Interviewer: The target is Coenzyme Q-binding protein COQ10 START domain-containing protein, from Polyphaga.

Target sequence: MVLQYRCIHFNKFLTKQKSYRAKKLIGFSDKQMYNVVADVKNYKQFLPFCKKSTILSSNDNVMLANLEIGFPPVIENYTSKVTLIDSKLVKAECHDGRLFKYLETTWRFAPGLKSNPTTCIIDFYVNFEFHSLLHSQLSIMFFDGVVTQMESAFIKEARRRYGMESIPSHPLSDVNNQ

Starting minibinder: QSLEVQKVEVNILKNAFRNLSEKGLLSKEQQKAVAKEEIELGKKYGGLLGEVFKDLDPDNFTVEEFMAALEKQ

This is the structural model for those sequences.
């Protein structure tokens, strides 16, 4: 079957826009994981693809950061506006990239198991669009690897700060097919 | 942005365009529109991509000229 995959209806390789969503049960509390993900100043210390992370301005709810992300052949330097709600939300937006018309990530945190306060549910969403259709082909082959590396790096940093996770991470959501 | 990384970028763009065109996933009009985007992007940001497209006018070029420019890198 796979009619070859609906080659007529199969425009995902012909779109500039991509998105991804994953929900997981994590063996750290919502506050612990929020503290790690919100620590944008230190991203270059623990995210392997992050080459530069400099805070330009900051208050309790919003920070502006200059980030440089390198996962060849994709190298981007951009300004990220990060919106923060303590222990609930880290949302990052970028509109000034060379390759990306926009790049938006949303980390939502909620309490996990009622019986285990050192668990949380993380709902991660990323939505981005390339300026160019041909450049969008670059991401198809590497995006899952970058997401996996990012998730692993945040968990590794949480272990460094807080010790071993209380439970193994468990996927909770299916692939977002939109 | 080292020249090596820029060469990898150009090579991947070349192969992606060729592959999409040979598989019939782009009409002639779509091929022209996609190529125009790359020419404009290269001229805007410069670097190797800008050099590759330096002699192309995004409003007056052929797809063959676009591919020939990519092949020369």
């Amino acid at each position: 079957m796979v009619l070859q995959y609906r080659c007529i209806h199969f425009n995902k390789f012909l779109t500039k826009q991509k998105s991804y969503r994953a929900k997981k049960l994590i063996g750290f509390s919502d506050k612990q994981m929020y503290n790690v993900v919100a620590d944008v100043k230190n991203y270059k210390q623990f995210l392997p693809f992050c080459k530069k992370s400099t805070i330009l301005s900051s208050n309790d709810n919003v920070m502006l950061a200059n980030l440089e992300i390198g996962f060849p052949p994709v190298i981007e330097n951009y300004t990220s506006k990060v919106t923060l709600i303590d222990s609930k939300l880290v949302k990052a937006e970028c509109h000034d990239g060379r390759l990306f018309k926009y790049l938006e990530t949303t980390w939502r945190f909620a309490p996990g198991l009622k019986s285990n306060p050192t668990t949380c549910i993380i709902d991660f969403y990323v939505n981005f669009e390339f300026h160019s259709l041909l450049h969008s082909q670059l991401s198809i082959m590497f995006f899952d690897g970058v997401v996996t590396q990012m998730e692993s790096a945040f968990i590794k940093e949480a272990r460094r700060r807080y010790g071993m996770e209380s439970i193994p991470s468990h996927p909770l959501s299916d692939v977002n097919n939109q | 942005q080292s020249l090596e990384v820029q060469k990898v970028e150009v090579n991947i763009l070349k192969n992606a365009f060729r592959n999409l065109s040979e598989k019939g996933l782009l009409s002639k009009e779509q091929q022209k529109a996609v190529a125009k985007e790359e020419i404009e992007l290269g001229k805007k940001y410069g670097g190797l991509l800008g050099e590759v497209f330096k002699d192309l006018d995004p409003d007056n070029f052929t797809v063959e000229e676009f591919m020939a420019a990519l092949e020369k890198q």

All structures and outcomes here are computed rather than measured, with each predicted complex judged at its interface.

What happens with V to K at binder position 5 and A to L at position 16?

Designer: Predicted affinity is about unchanged. In helix 1, V5 rests against target P73 and I75, whereas lysine gives up that packing and sits near the like charge of target K51. Position 16 shifts from target Q137 to the nonpolar L138. A loss and a gain may cancel, but neither is isolated. The starting design remains the parent sequence.

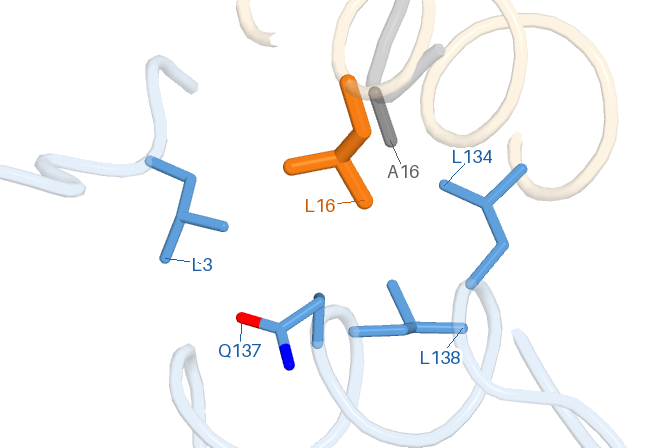
A to L at position 16 near target L134, Q137 and L138, with the old side chain gray, the new one orange and target residues blue. Throughout, dashed lines are the polar contacts of just the one model drawn; the discussion ignores those that don't recur across predictions.

Interviewer: What about E to I at position 37?

Designer: This variant is expected to be a weaker binder. E37, in helix 2, forms a salt bridge with target K16 and a hydrogen bond to the backbone of target L133. Isoleucine can make neither, which probably explains the loss, though the variant has no reliable placement on the target.

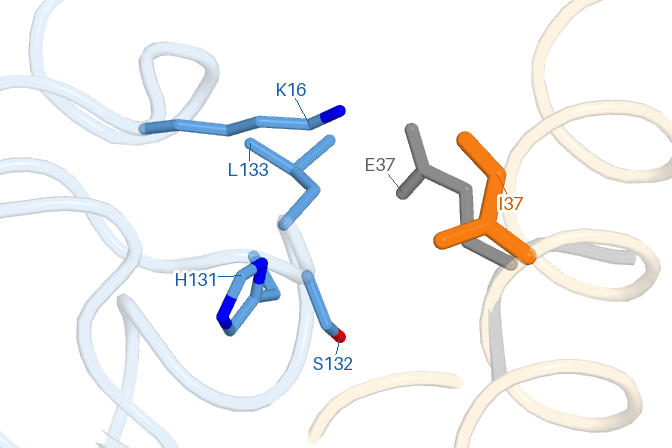
E to I at position 37, overlaid on the parent's pose, with target K16, S132 and L133.

Interviewer: And L to M at position 13?

Designer: Predicted affinity decreases. L13 in helix 1 lies against target L134 and H135. Methionine is also nonpolar, but unbranched and more flexible, so leucine's shape may matter. Where the methionine would sit is uncertain.

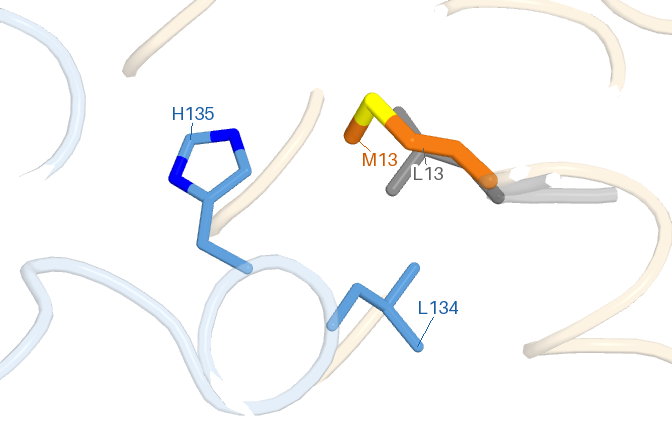
L to M at position 13, beside target L134 and H135.

Interviewer: How does L to Q at position 26 fare with E to A at position 38?

Designer: The pair is inferior by the score, and its binding geometry is unresolved. Loop residue L26 only grazes target L14, while E38 in helix 2 hydrogen-bonds to target S132 and H135 and leans on L134. Alanine cannot supply those bonds, making it the likelier cause, although either mutation could contribute.

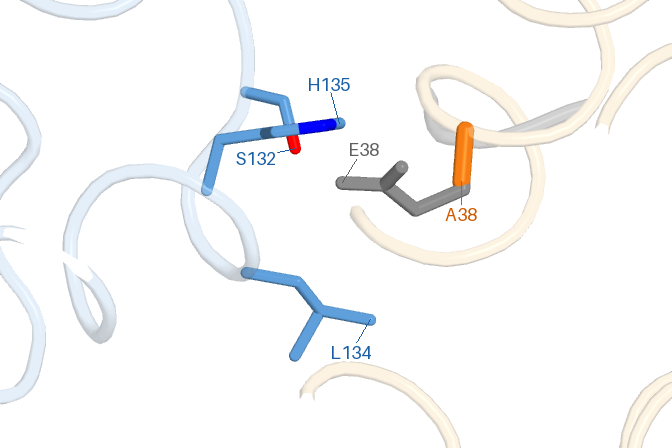
E to A at position 38, overlaid on the parent's pose, with target S132, L134 and H135.

Interviewer: Take L to W at position 26 with L to Y at position 49.

Designer: Weaker binding is predicted. Both leucines are peripheral: L26 brushes target L14, and L49 in helix 3 just reaches target H135. Large aromatic rings might fit poorly or disturb the binder's fold, but without a dependable complex the contacts offer no explanation.

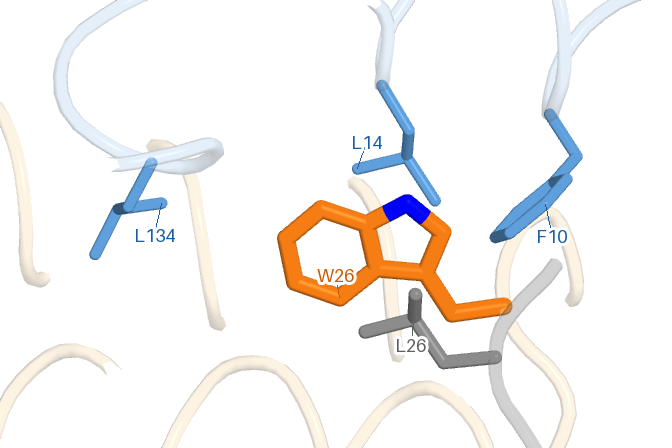
L to W at position 26, with target F10, L14 and L134.

Interviewer: What comes of F to D at position 17 and Y to F at position 45?

Designer: Predicted affinity falls. F17 in helix 1 covers target L134, and Y45 in helix 2 lies along target R98. Aspartate would bring a charge to a nonpolar contact, while phenylalanine removes only a hydroxyl. The first seems more disruptive, but the mutations come together and the variant cannot be placed with confidence.

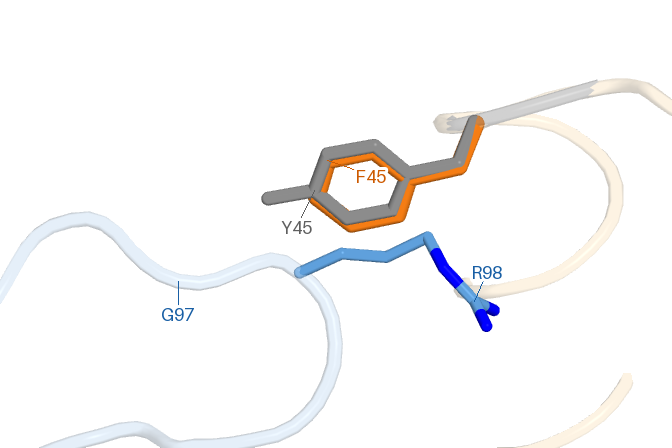
Y to F at position 45, overlaid on the parent's pose, with target G97 and R98.

Interviewer: And V to M at position 8 with L to W at position 41?

Designer: Predicted affinity increases greatly, and this becomes the parent sequence. Position 8 in helix 1 touches target P73 either way. In helix 2, L41 meets only target H131, whereas W41 spreads across target R98, L99, H131 and H135 and hydrogen-bonds to the R98 backbone. Binder Y45 also gains a hydrogen bond to target H131. The broad ring plausibly fills space that leucine leaves open, though methionine may share the credit.

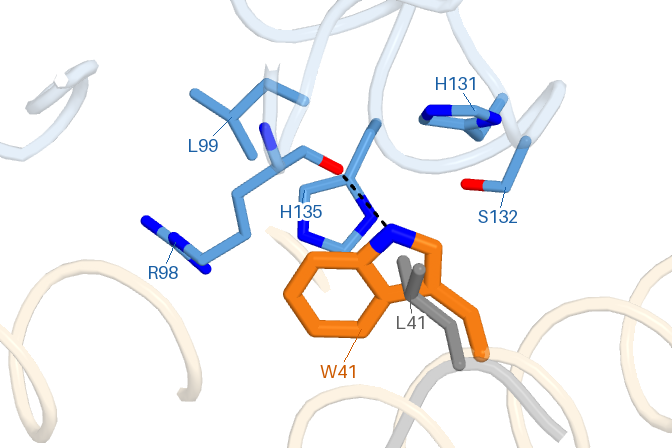
L to W at position 41, among target R98, L99, H131 and H135.

Interviewer: What does Q to L at position 30 do?

Designer: It is inferior to the new parent sequence by the score. Q30 in helix 2 has no consistent partner on the target, and leucine makes only a glancing contact with target L14. The contacts do not explain the decline, though exposing a nonpolar side chain may carry a cost.

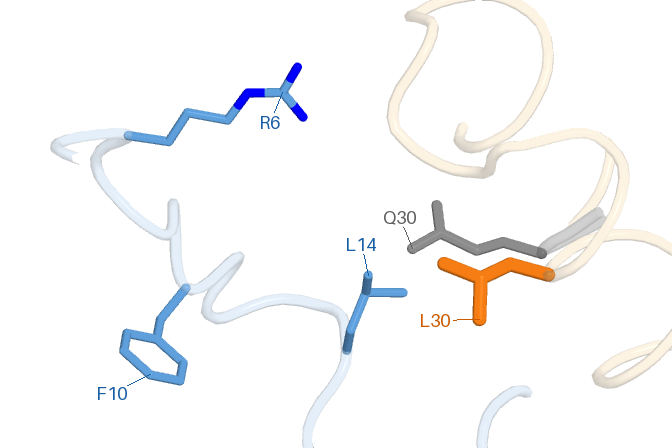
Q to L at position 30, with target R6, F10 and L14.

Interviewer: How about E to N at position 38?

Designer: That variant is expected to be a much weaker binder. Glutamate bonds to target S132 and H135 while resting against L134, and with asparagine no trustworthy arrangement emerges. Asparagine can form hydrogen bonds, but it is shorter and neutral, which suggests that this site needs glutamate's reach, its charge or both.

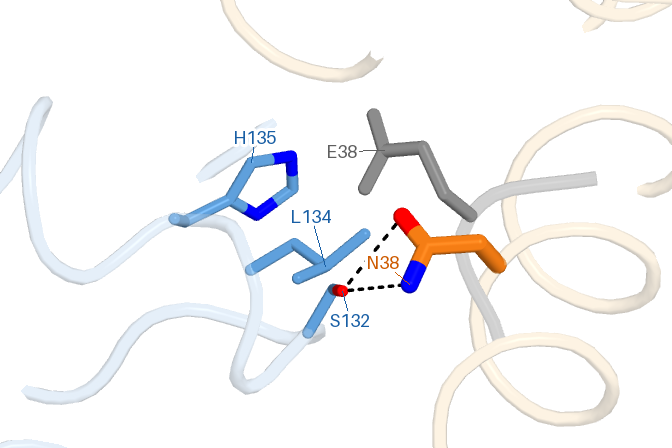
E to N at position 38, beside target S132, L134 and H135.

Interviewer: Consider M to V at position 8 with Y to F at position 45.

Designer: Predicted affinity decreases sharply. Valine still touches target P73, and F45 still lies against target R98 and H131, but the hydrogen bond to H131 disappears with the hydroxyl. That bond may matter, as may the longer side chain at position 8. This pair cannot separate them.

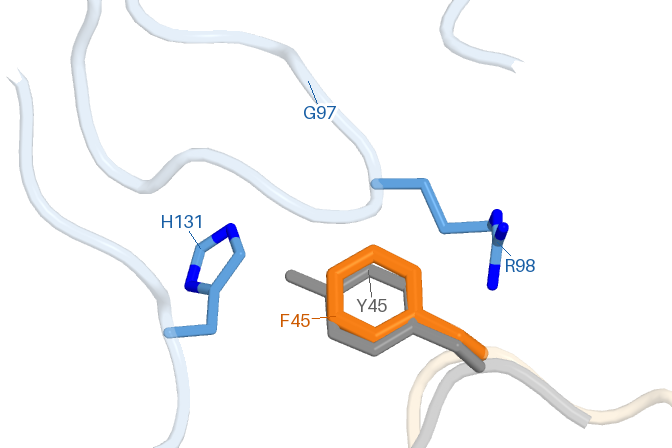
Y to F at position 45, with target G97, R98 and H131.

Interviewer: And E to Y at position 37?

Designer: By the score it is far inferior, and how it would dock is unclear. In the parent sequence, E37 pairs with target K16, touches S132 and bonds to the L133 backbone. Tyrosine is bulky and, like isoleucine, uncharged. Both results point to a need for the carboxylate.

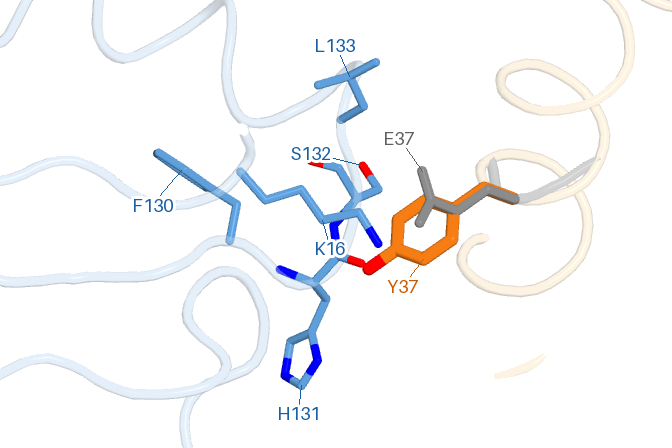
E to Y at position 37, overlaid on the parent's pose, with target K16, S132 and L133.

Interviewer: What happens with I to F at position 12?

Designer: This is expected to be a stronger binder, and the mutation joins the parent sequence. I12 in helix 1 contacts target P73 and L138. Phenylalanine keeps both and extends to Q137 and M141 on the target helix. As the sole mutation it earns the credit, probably because its ring covers more of this largely nonpolar patch.

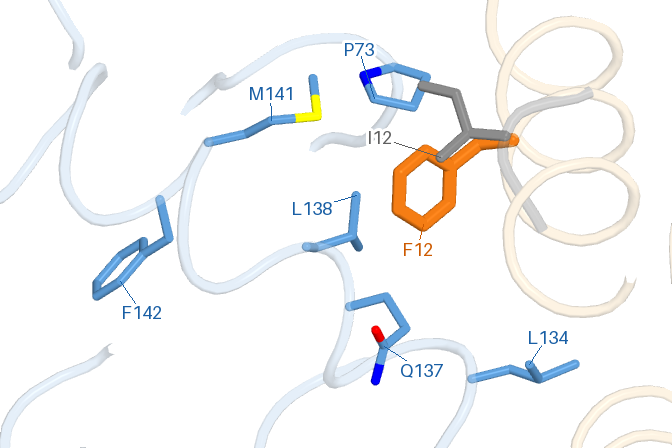
I to F at position 12, among target P73, Q137, L138 and M141.

Interviewer: What about N to Q at position 19?

Designer: The score is essentially level, so the parent sequence stays. Neither amide holds a lasting target contact from this spot in helix 1. Elsewhere, binder L25 picks up target F10, and binder Q1 loses a hydrogen bond to the backbone of target I75.

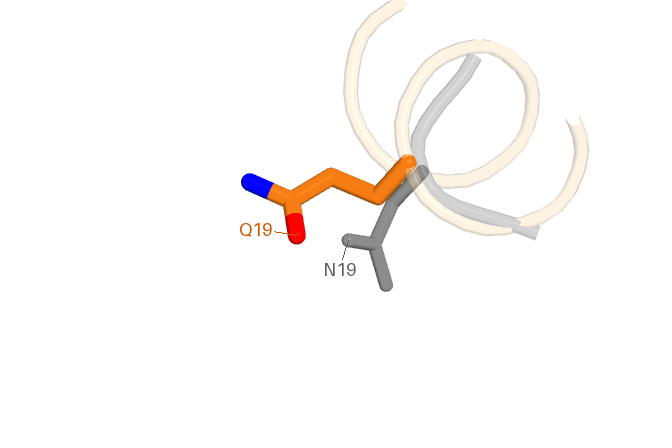
N to Q at position 19, with no target residue near enough to draw.

Interviewer: How does L to F at position 20 fare with V to L at position 34?

Designer: Predicted affinity goes down. Both larger residues keep the same partners: target F13 and Q137 for position 20 in helix 1, and target L133 and L134 for position 34 in helix 2. Binder W41 gains target S132, but binder M8 and A16 lose target P73 and Q137 respectively, and binder Q1 loses its bond to target I75. The added bulk may nudge helix 1 out of place.

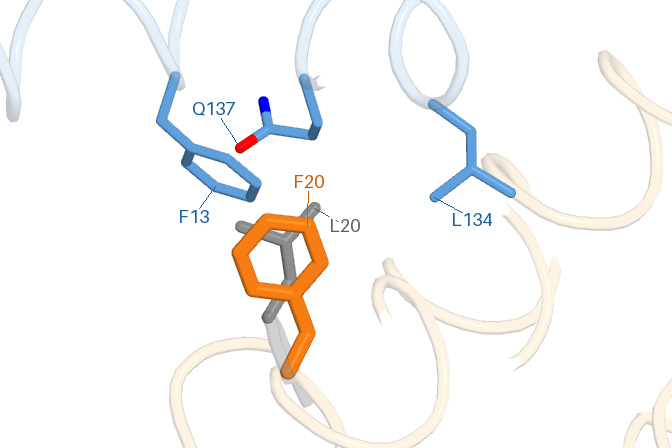
L to F at position 20, beside target F13, L134 and Q137.

Interviewer: Take F to W at position 17 with Y to Q at position 45.

Designer: The variant is expected to bind more weakly. Position 17 still meets target L134 and position 45 still meets target R98, while binder Q1 again loses its backbone partner, target I75. That also happens with N to Q at position 19 at no clear cost, so the contacts leave this result largely unexplained.

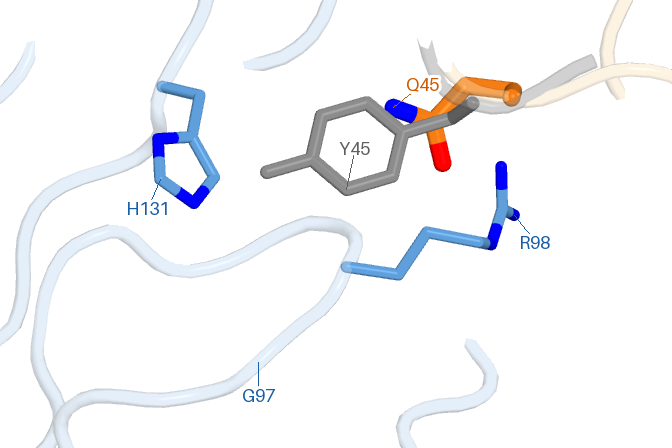
Y to Q at position 45, with target G97, R98 and H131.

Interviewer: And M to Q at position 8 with W to F at position 41?

Designer: This pair is superior by the score, and both mutations are kept. Q8 touches target P73 as methionine does. F41 retains target R98, H131 and H135 but gives up L99 and the bond to the R98 backbone, so those two contacts appear dispensable. The contacts do not account for the gain, and neither mutation can be credited alone.

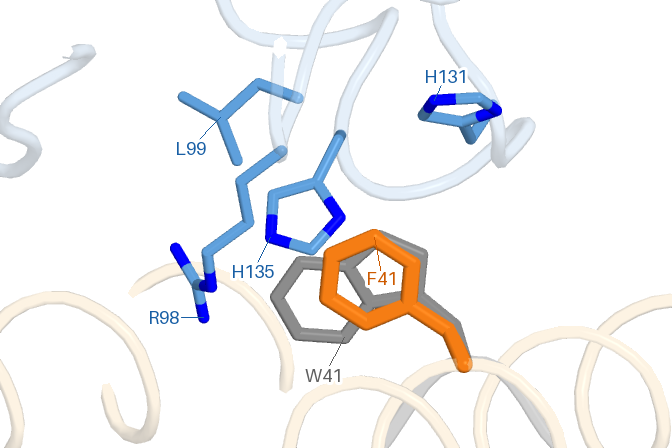
W to F at position 41, among target R98, L99, H131 and H135.

Interviewer: Which design ranks highest overall?

Designer: That variant, which is expected to be a much stronger binder than the start. Its net mutations are V to Q at position 8, I to F at position 12 and L to F at position 41.

Its sequence is: QSLEVQKQEVNFLKNAFRNLSEKGLLSKEQQKAVAKEEIEFGKKYGGLLGEVFKDLDPDNFTVEEFMAALEKQ

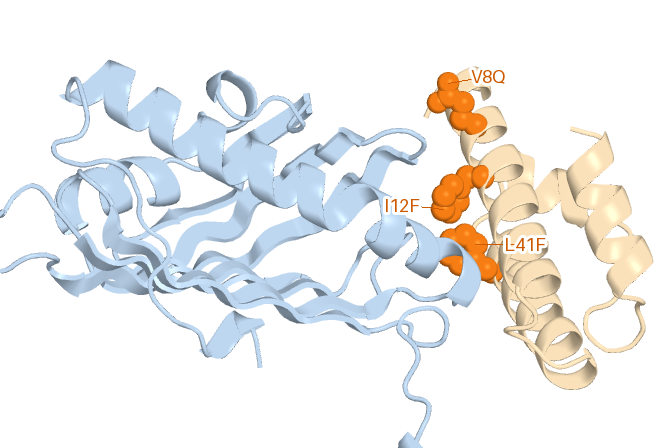
The whole final complex, with the target pale blue, the binder pale orange and side chains that differ from the start as orange spheres.

Interviewer: What does this target want from a binder?

Designer: The predictions favor two glutamates in helix 2: E37 for target K16 and the L133 backbone, and E38 for target S132 and H135. They also favor phenylalanine at position 12, between target P73 and the helix bearing L138 and M141, and leucine at position 13 against target L134 and H135.

Paired mutations give less direct support to an aromatic ring at position 41, facing target R98, H131 and H135, and to keeping binder F17 and Y45. Position 8 reaches target P73 with polar or nonpolar side chains. Binder E9 forms a salt bridge with target R98 in the starting and final models, though no variant tests it.

The predictions argue against replacing E37 or E38. More tentatively, they disfavor a charge at position 17, extra bulk at positions 20 and 34 together, and larger or greasier residues at the peripheral positions 26, 30 and 49.